Nanobody replacements against an anti-sigma factor antagonist from Terriglobia

Target sequence: MSVEAKQLDSGIGVVTIAGRLALGGETERLDAAIKGMLAKDVKTFVLDISGLDYVDSSGIGMLVSCLTNAKKAGGELKLVGANPRIKRIFSMTGVDSIMSMYGTMAEATA

Starting nanobody, numbered sequentially along the chain: QVQLQESGGGLVQPGGSLRLSCAASGTTVSKSIMGWYRQAPGKERELVASIYRTGYTMYAESVEGRFTISRDNVKNTLYLQMNSLKPEDTAMYYCRDWLTGSWGQGTQVTVSS

Here is the predicted structure of the unmutated complex.
Amino acid sequence: MSVEAKQLDSGIGVVTIAGRLALGGETERLDAAIKGMLAKDVKTFVLDISGLDYVDSSGIGMLVSCLTNAKKAGGELKLVGANPRIKRIFSMTGVDSIMSMYGTMAEATA
Amino acid sequence: QVQLQESGGGLVQPGGSLRLSCAASGTTVSKSIMGWYRQAPGKERELVASIYRTGYTMYAESVEGRFTISRDNVKNTLYLQMNSLKPEDTAMYYCRDWLTGSWGQGTQVTVSS
């Protein structure tokens, strides 16, 4: 499981998540990464979840919390690269109606 | 503007049951994603159950099979039915509206003989 963050020249914060986003340190690292970039006035985020294999309720809760924090700062949060299993979870929960989802990074950063 | 008010906590013996309520105003429970959290002294707040806009529910492994989250859309109220309670379920219980980030004030559940 990994969480990596960087800021693009455009000012967009990119966070890459791989493996499982579930109860444990991974949700905490995602939270810290987003909050750290918010503190540096980054407001637009793209989460690359193309490497994400599994998410539970704690992981979904953290994704929504990150979205809420971005919106409170006047920005937005987008998801890129959900695989079919993750898309099905988001469909069953209705999370796909509140999260902007894209197939490619180019589409999300346009 | 969003207000969440928990109730239904109390002292109960191991094996007993309680039903928690979270009355909501300024938000519509059925249009949001709602969760029940708990926090024991000295520990981080943890998610125990969630109910999504579609009605889909998820539970923490530690409470699955014992707790049931539900909602009453007419009363705009979220519930947590807690059965087969154990001492480790002792905590302050909070409801949260995920879309607004709002928390309730909490209701204490104490499981003790």

All structures and changes in binding described here come from prediction, not from experiment.

Round 1. Thr54→Ile, in CDR2, is predicted to be strongly deleterious. The binder's threonine hydrogen-bonds to the backbone of target Met92 and rests against target Thr93, whereas the isoleucine variant cannot be placed reliably. Isoleucine keeps the branched shape but lacks the hydroxyl, so the missing polar group is a plausible cause. The starting design remains the reference.

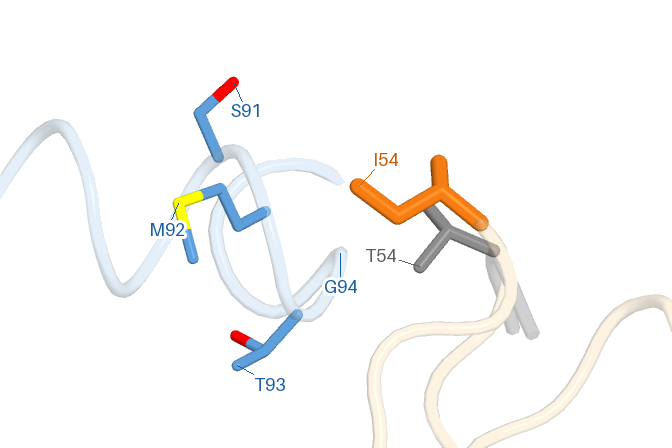
Thr54→Ile near target Met92 and Thr93, with the old side chain gray, the new one orange and target residues blue. The close-ups each come from a single predicted structure, whose polar contacts are dashed; a bond that most other predictions lack is treated as absent in the text.

Round 2. Thr54→Asn comes out ahead in the prediction and becomes the reference. Asparagine keeps the hydrogen bond to the target's Met92 backbone, though not the packing on Thr93. Elsewhere, binder Met58 picks up target Asp56 and the backbone of binder Thr100 bonds to target Lys72, while binder Arg53 leaves target Ile98. The amide may reach the backbone at a more comfortable geometry.

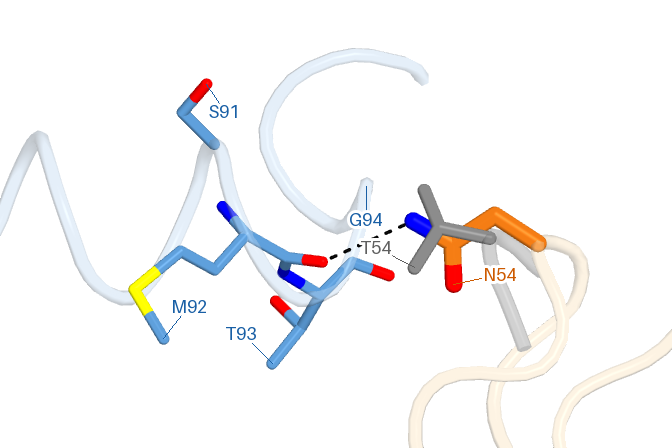
Thr54→Asn beside target residues Ser91 to Gly94.

Round 3. Tyr52→Asp + Tyr56→Phe, both in CDR2, gives a large predicted loss. In the reference, Tyr52 hydrogen-bonds to target Ser57 and covers Ile60, Thr93 and Val95, while Tyr56 lies on target Met92 and Thr93. The variant has no dependable binding mode. A carboxylate on that mostly nonpolar patch is the likelier problem, but the replacements are not separated.

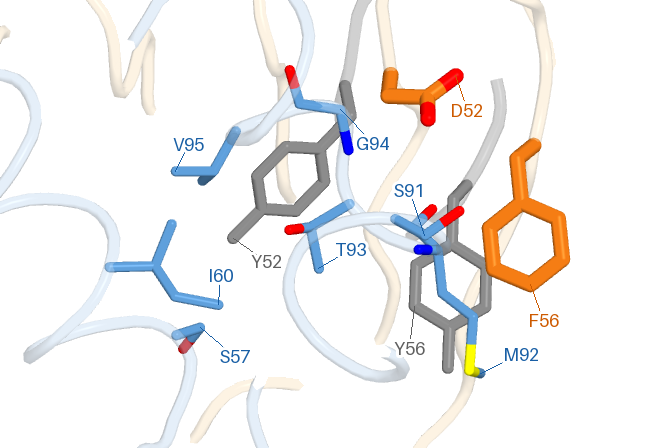
Tyr52→Asp + Tyr56→Phe with target Ser57, Ile60 and Ser91 to Val95.

Round 4. Tyr52→Ser is heavily disfavored by the calculation. The nanobody docks differently, with the serine bonding to the target's Met92 backbone and touching Thr93. The tyrosine's contacts with target Ser57, Ile60 and Val95 are gone, which suggests that a hydroxyl alone cannot stand in for the ring that carries it.

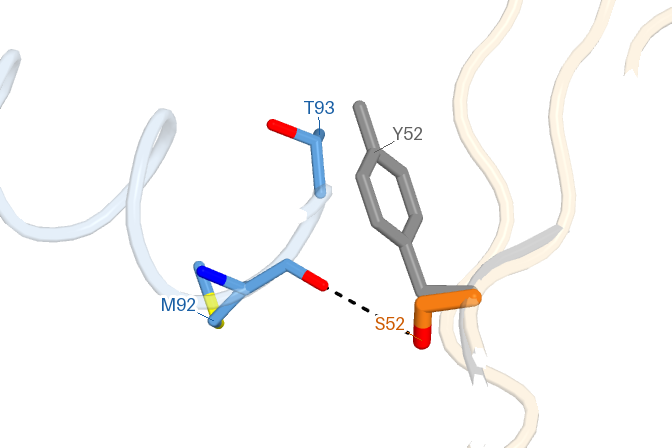
Tyr52→Ser near target Met92 and Thr93, with the old binder laid onto the new pose.

Round 5. Tyr52→Phe + Tyr56→Asp is much less likely to bind, by the model, and its placement on the target is uncertain. Phenylalanine keeps the ring at binder position 52 but cannot hydrogen-bond to target Ser57. Aspartate puts a charge where a ring lay on target Met92 and Thr93. Either could contribute.

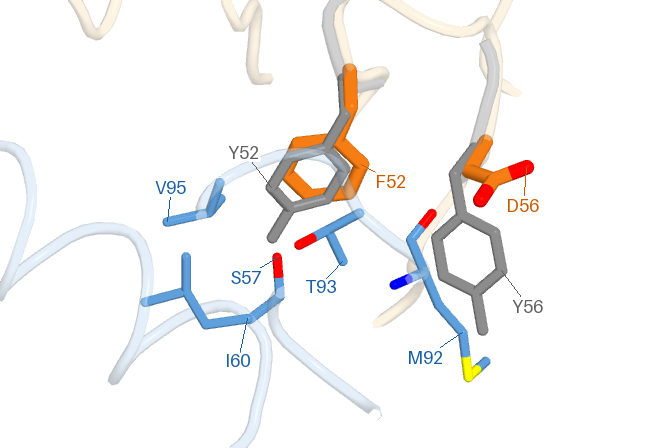
Tyr52→Phe + Tyr56→Asp laid onto the earlier pose, with target Ser57, Ile60, Met92, Thr93 and Val95.

Round 6. For Met58→Thr, in CDR2, the predicted loss is large. The binder's methionine lies against target Asp56 and Ser57, and with threonine no convincing complex emerges. A short, branched side chain probably cannot span the gap that the long, flexible one fills.

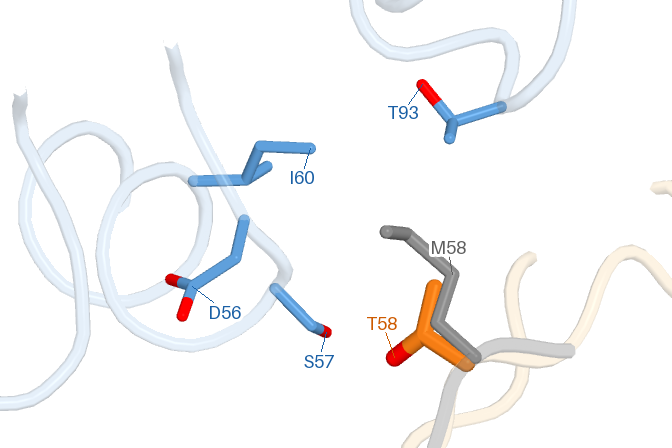
Met58→Thr laid onto the earlier pose, with target Asp56, Ser57, Ile60 and Thr93.

Round 7. Arg53→His, also in CDR2, is predicted to be beneficial. Arginine offers only a hydrogen bond to target Ser97. Histidine keeps it, adds one to the backbone of target Gly94, and packs against Gly94 and Ile98. Binder Ile33 and Leu99 also reach target Ile98. The compact polar ring seems to seat more closely than the long arginine, and this design becomes the reference.

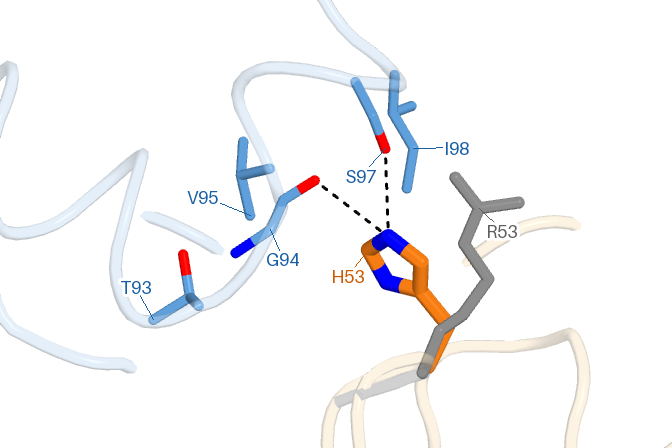
Arg53→His among target Thr93, Gly94, Val95, Ser97 and Ile98.

Round 8. Tyr56→Thr + Leu99→Thr falls far behind in the prediction, with no trustworthy pose. Binder Tyr56 had covered target Met92 and Thr93, and Leu99, in CDR3, had packed on target Ile98 while its backbone bonded to Thr68. Both replacements remove nonpolar surface, a likely cost that cannot be divided between them.

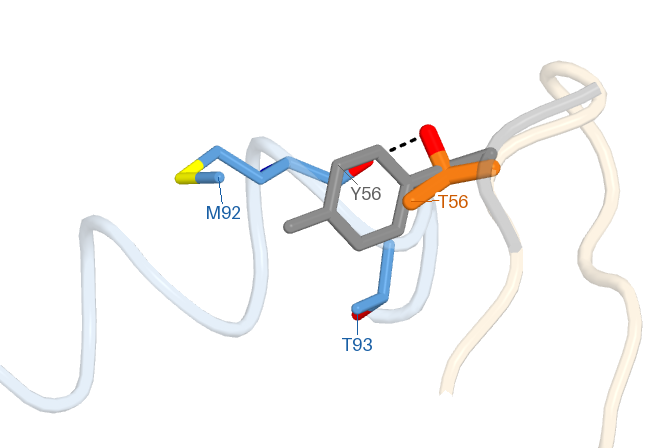
Tyr56→Thr beside target Met92 and Thr93.

Round 9. Leu99→Ile is disfavored by the calculation. Like leucine, isoleucine packs on target Ile98 and keeps the backbone hydrogen bond to Thr68, so the contacts do not explain the loss. Branching closer to the backbone might suit the CDR3 loop less well.

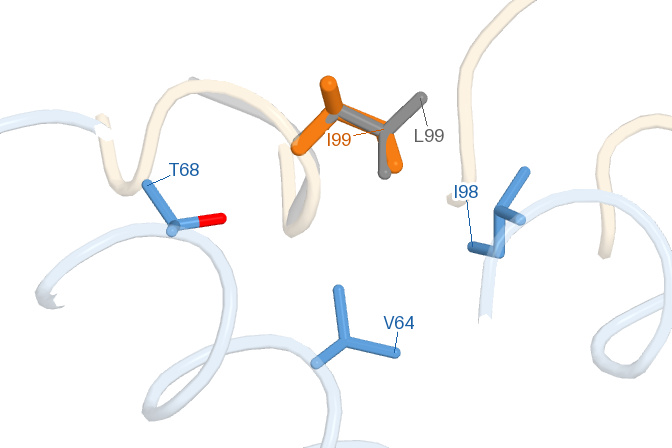
Leu99→Ile with target Val64, Thr68 and Ile98.

Round 10. Asn54→Ser brings a large predicted loss. Serine still bonds to the target's Met92 backbone and even adds a bond to that of Thr93, so the contacts alone do not account for it. Hydrogen bonding is evidently not enough here, and the length and shape of the side chain may matter too.

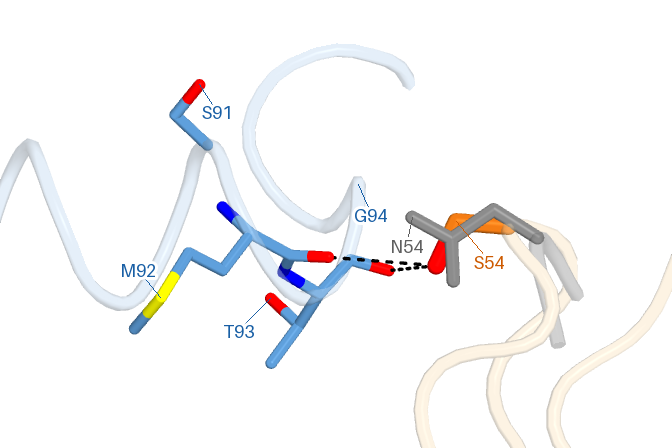
Asn54→Ser beside target residues Ser91 to Gly94.

Round 11. With Tyr52→Leu, the nanobody is far less likely to bind, by the model, and has no well-defined pose. Leucine is hydrophobic, but it offers neither the flat face that tyrosine lays over target Ile60, Thr93 and Val95 nor the hydroxyl for Ser57. Nonpolar character alone appears insufficient.

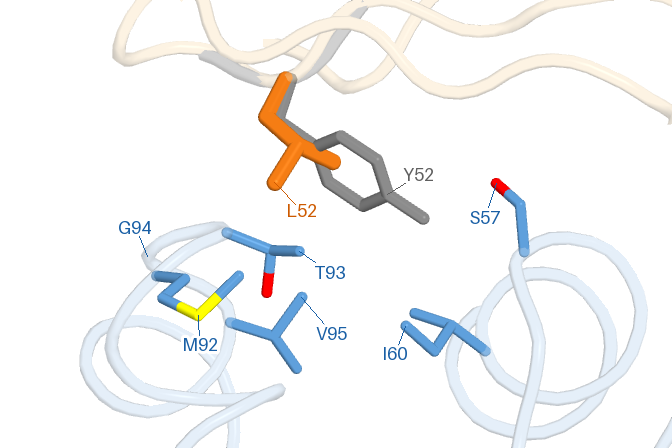
Tyr52→Leu laid onto the earlier pose, with target Ser57, Ile60 and Met92 to Val95.

Round 12. Ile33→Leu + Tyr52→Ala is predicted to be strongly deleterious, and the complex cannot be modelled with confidence. Binder Ile33, in CDR1, had touched target Ile98, and leucine alters its branching. Alanine removes the whole ring at position 52. That is the more drastic change, although this pair cannot assign the blame.

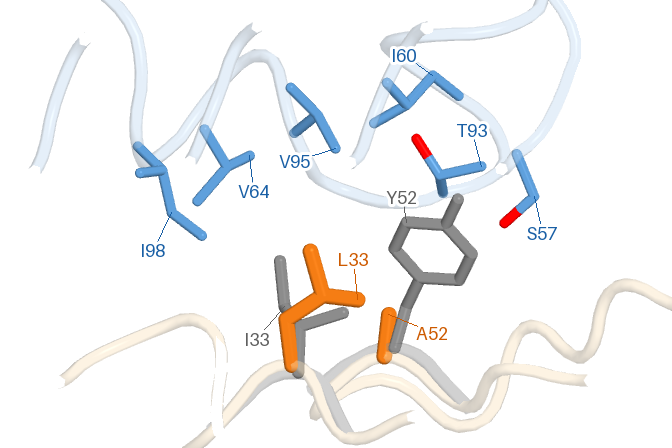
Ile33→Leu + Tyr52→Ala laid onto the earlier pose, with target Ser57, Ile60, Val64, Thr93, Val95 and Ile98.

Round 13. Tyr52→Phe + Trp98→Glu is favored by the calculation and becomes the reference. The pose shifts. In CDR3, tryptophan had packed on target Ile60, Gly61 and Val64, with a backbone bond to Thr68; glutamate instead hydrogen-bonds to target Ser57 and lies against Ser57 and Ser58. Phe52 packs on target Ser57, Ile60 and Thr93, giving up Val95 and the tyrosine's hydrogen bond. Framework Tyr37 gains target Leu23, framework Leu47 moves from target Ser57 to Asp56, and binder Asn54 gains target Thr93. Binder Ile33 loses target Ile98, and His53 loses its bond to target Gly94. Glutamate may take over as a partner for the serine's hydroxyl, but the gain belongs to the pair.

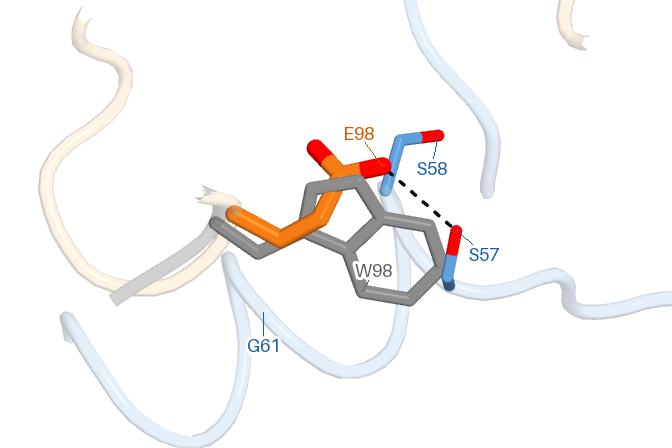
Trp98→Glu near target Ser57, Ser58 and Gly61, with the old binder laid onto the new pose.

Round 14. Asn54→Asp + Arg96→Lys comes out far behind in the prediction and yields no reliable pose. Binder Arg96, in CDR3, only grazes target Leu23 and Ser58, while Asn54 bonds to the target's Met92 backbone and packs on Thr93. Aspartate has the same shape but cannot donate a hydrogen bond, which would matter if the partner is a carbonyl. A contribution from the lysine remains possible.

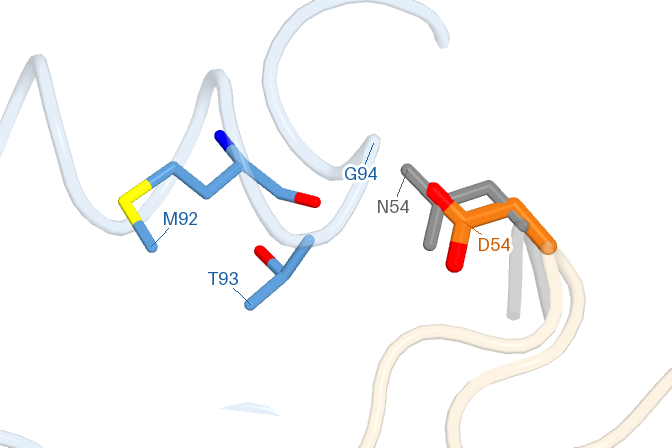
Asn54→Asp beside target Met92, Thr93 and Gly94.

Round 15. Tyr56→Asp produces a large predicted loss. Where tyrosine packs on target Met92 and Thr93, the short, charged aspartate hardly reaches them. Tested alone, this replacement points to a need for broad cover over the methionine, and suggests it could have caused the loss in round 5.

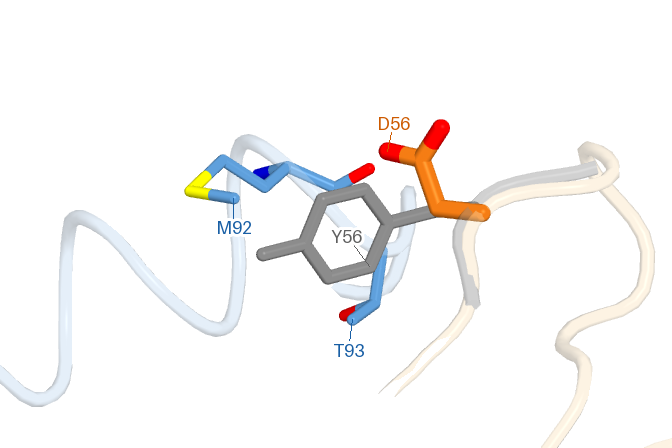
Tyr56→Asp beside target Met92 and Thr93.

Round 16. The calculation strongly disfavors Phe52→Gln. Of the ring's partners, target Ser57, Ile60 and Thr93, glutamine keeps only Thr93. Binder Ile33 takes up Ser57 and Ile60, and binder Met58 touches Ser57, but binder Ser50 loses its hydrogen bond to Ser57 and His53 leaves target Ile98. The ring seems to hold its CDR2 neighbors in place as well as making contacts of its own.

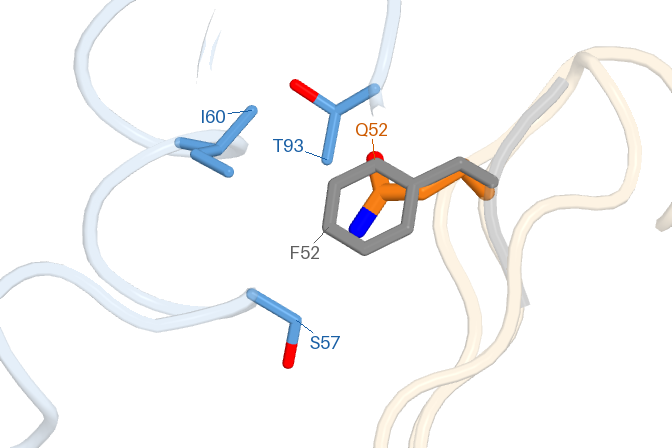
Phe52→Gln with target Ser57, Ile60 and Thr93.

Round 17. Asn54→Thr + Thr100→Ser is predicted to be deleterious. Threonine still packs on target Thr93, but its hydrogen bond goes to the backbone of Thr93 instead of Met92, and binder Phe52 gains target Val95. Neither residue at binder position 100 makes lasting contact with the target. Position 54 is therefore the likelier cause, in agreement with round 2.

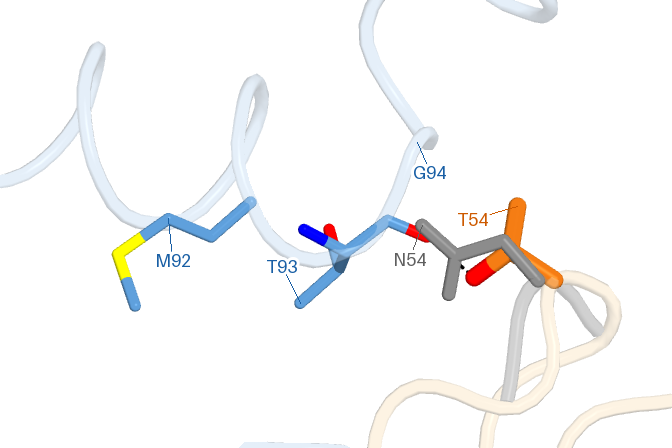
Asn54→Thr beside target Met92, Thr93 and Gly94.

Round 18. Phe52→Ala is less likely to bind, by the model. Alanine touches only target Thr93, leaving Ser57 and Ile60 to binder Ile33. Again binder Ser50 loses its bond to target Ser57, and His53 its packing on target Ile98. The predicted loss is smaller than with glutamine despite similar contacts, perhaps because alanine brings no polar group to a nonpolar patch.

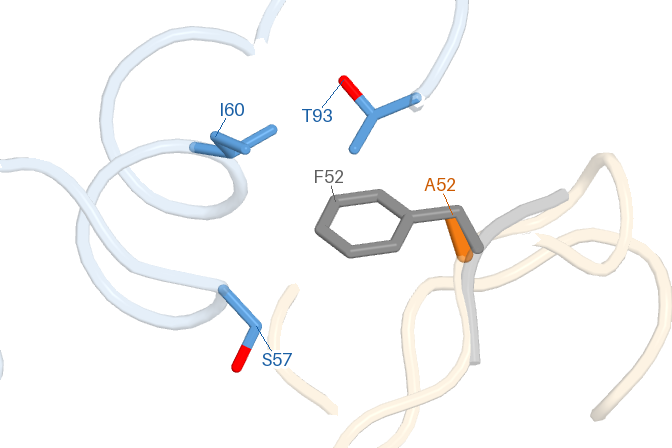
Phe52→Ala with target Ser57, Ile60 and Thr93.

Round 19. Phe52→His + Glu98→Gln is a large loss in the prediction. Histidine packs on the same target residues as phenylalanine, and glutamine keeps glutamate's hydrogen bond to target Ser57 and its packing on Ser57 and Ser58. The contacts thus offer no explanation. A more polar ring, the missing charge, or both could be responsible.

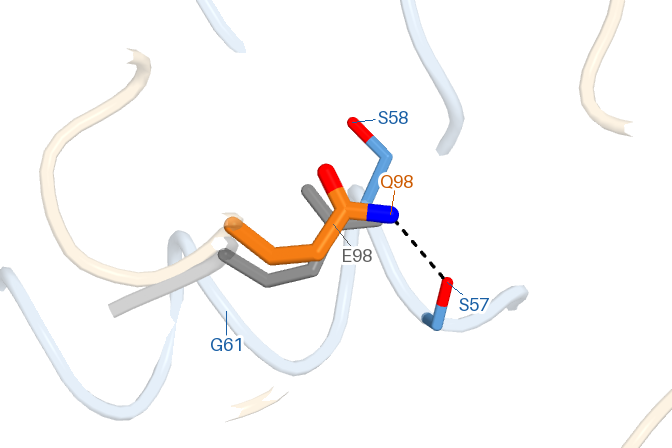
Glu98→Gln near target Ser57, Ser58 and Gly61.

The best design overall is the reference from round 13, carrying Tyr52→Phe + Arg53→His + Thr54→Asn + Trp98→Glu. It comes out far ahead of the start in the prediction, and its interface is modelled with confidence.

Final sequence: QVQLQESGGGLVQPGGSLRLSCAASGTTVSKSIMGWYRQAPGKERELVASIFHNGYTMYAESVEGRFTISRDNVKNTLYLQMNSLKPEDTAMYYCRDELTGSWGQGTQVTVSS

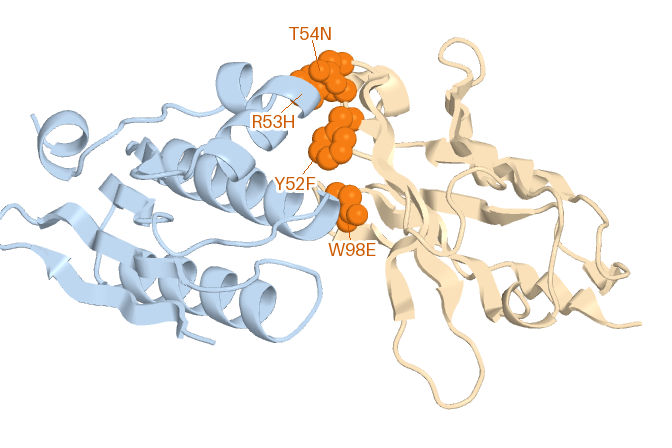
The whole final complex, with the target pale blue, the binder pale orange and side chains that differ from the start as orange spheres.

On this target, the predictions favor a CDR2 that covers both the helix bearing Ser57 and Ile60 and the stretch from Met92 to Ile98. Binder position 52 does best with a six-membered aromatic ring over target Ile60 and Thr93: tyrosine in the earlier pose, or phenylalanine together with Glu98. Position 53 favors histidine over arginine against target Gly94 and Ile98. Position 54 favors asparagine, a neutral hydrogen-bond donor facing the target's Met92 backbone, and position 56 favors keeping tyrosine over Met92 and Thr93.

Target Ser57 is the polar anchor, bonded by binder Ser50 and Glu98. Around this core, binder Leu99 packs on target Val64, framework Leu47 on target Asp56, and framework Tyr37 and Trp103 on target Leu23, though the framework positions were never varied.

The predictions argue against small, aliphatic or polar substitutes for the ring at binder position 52, and against aspartate at 56. They also disfavor isoleucine or serine at 54, and probably aspartate there. In the earlier pose, they disfavor threonine for Met58 and isoleucine for Leu99. Even replacements that preserve every contact can bring a predicted loss, so side-chain shape and polarity deserve as much attention as which residues touch.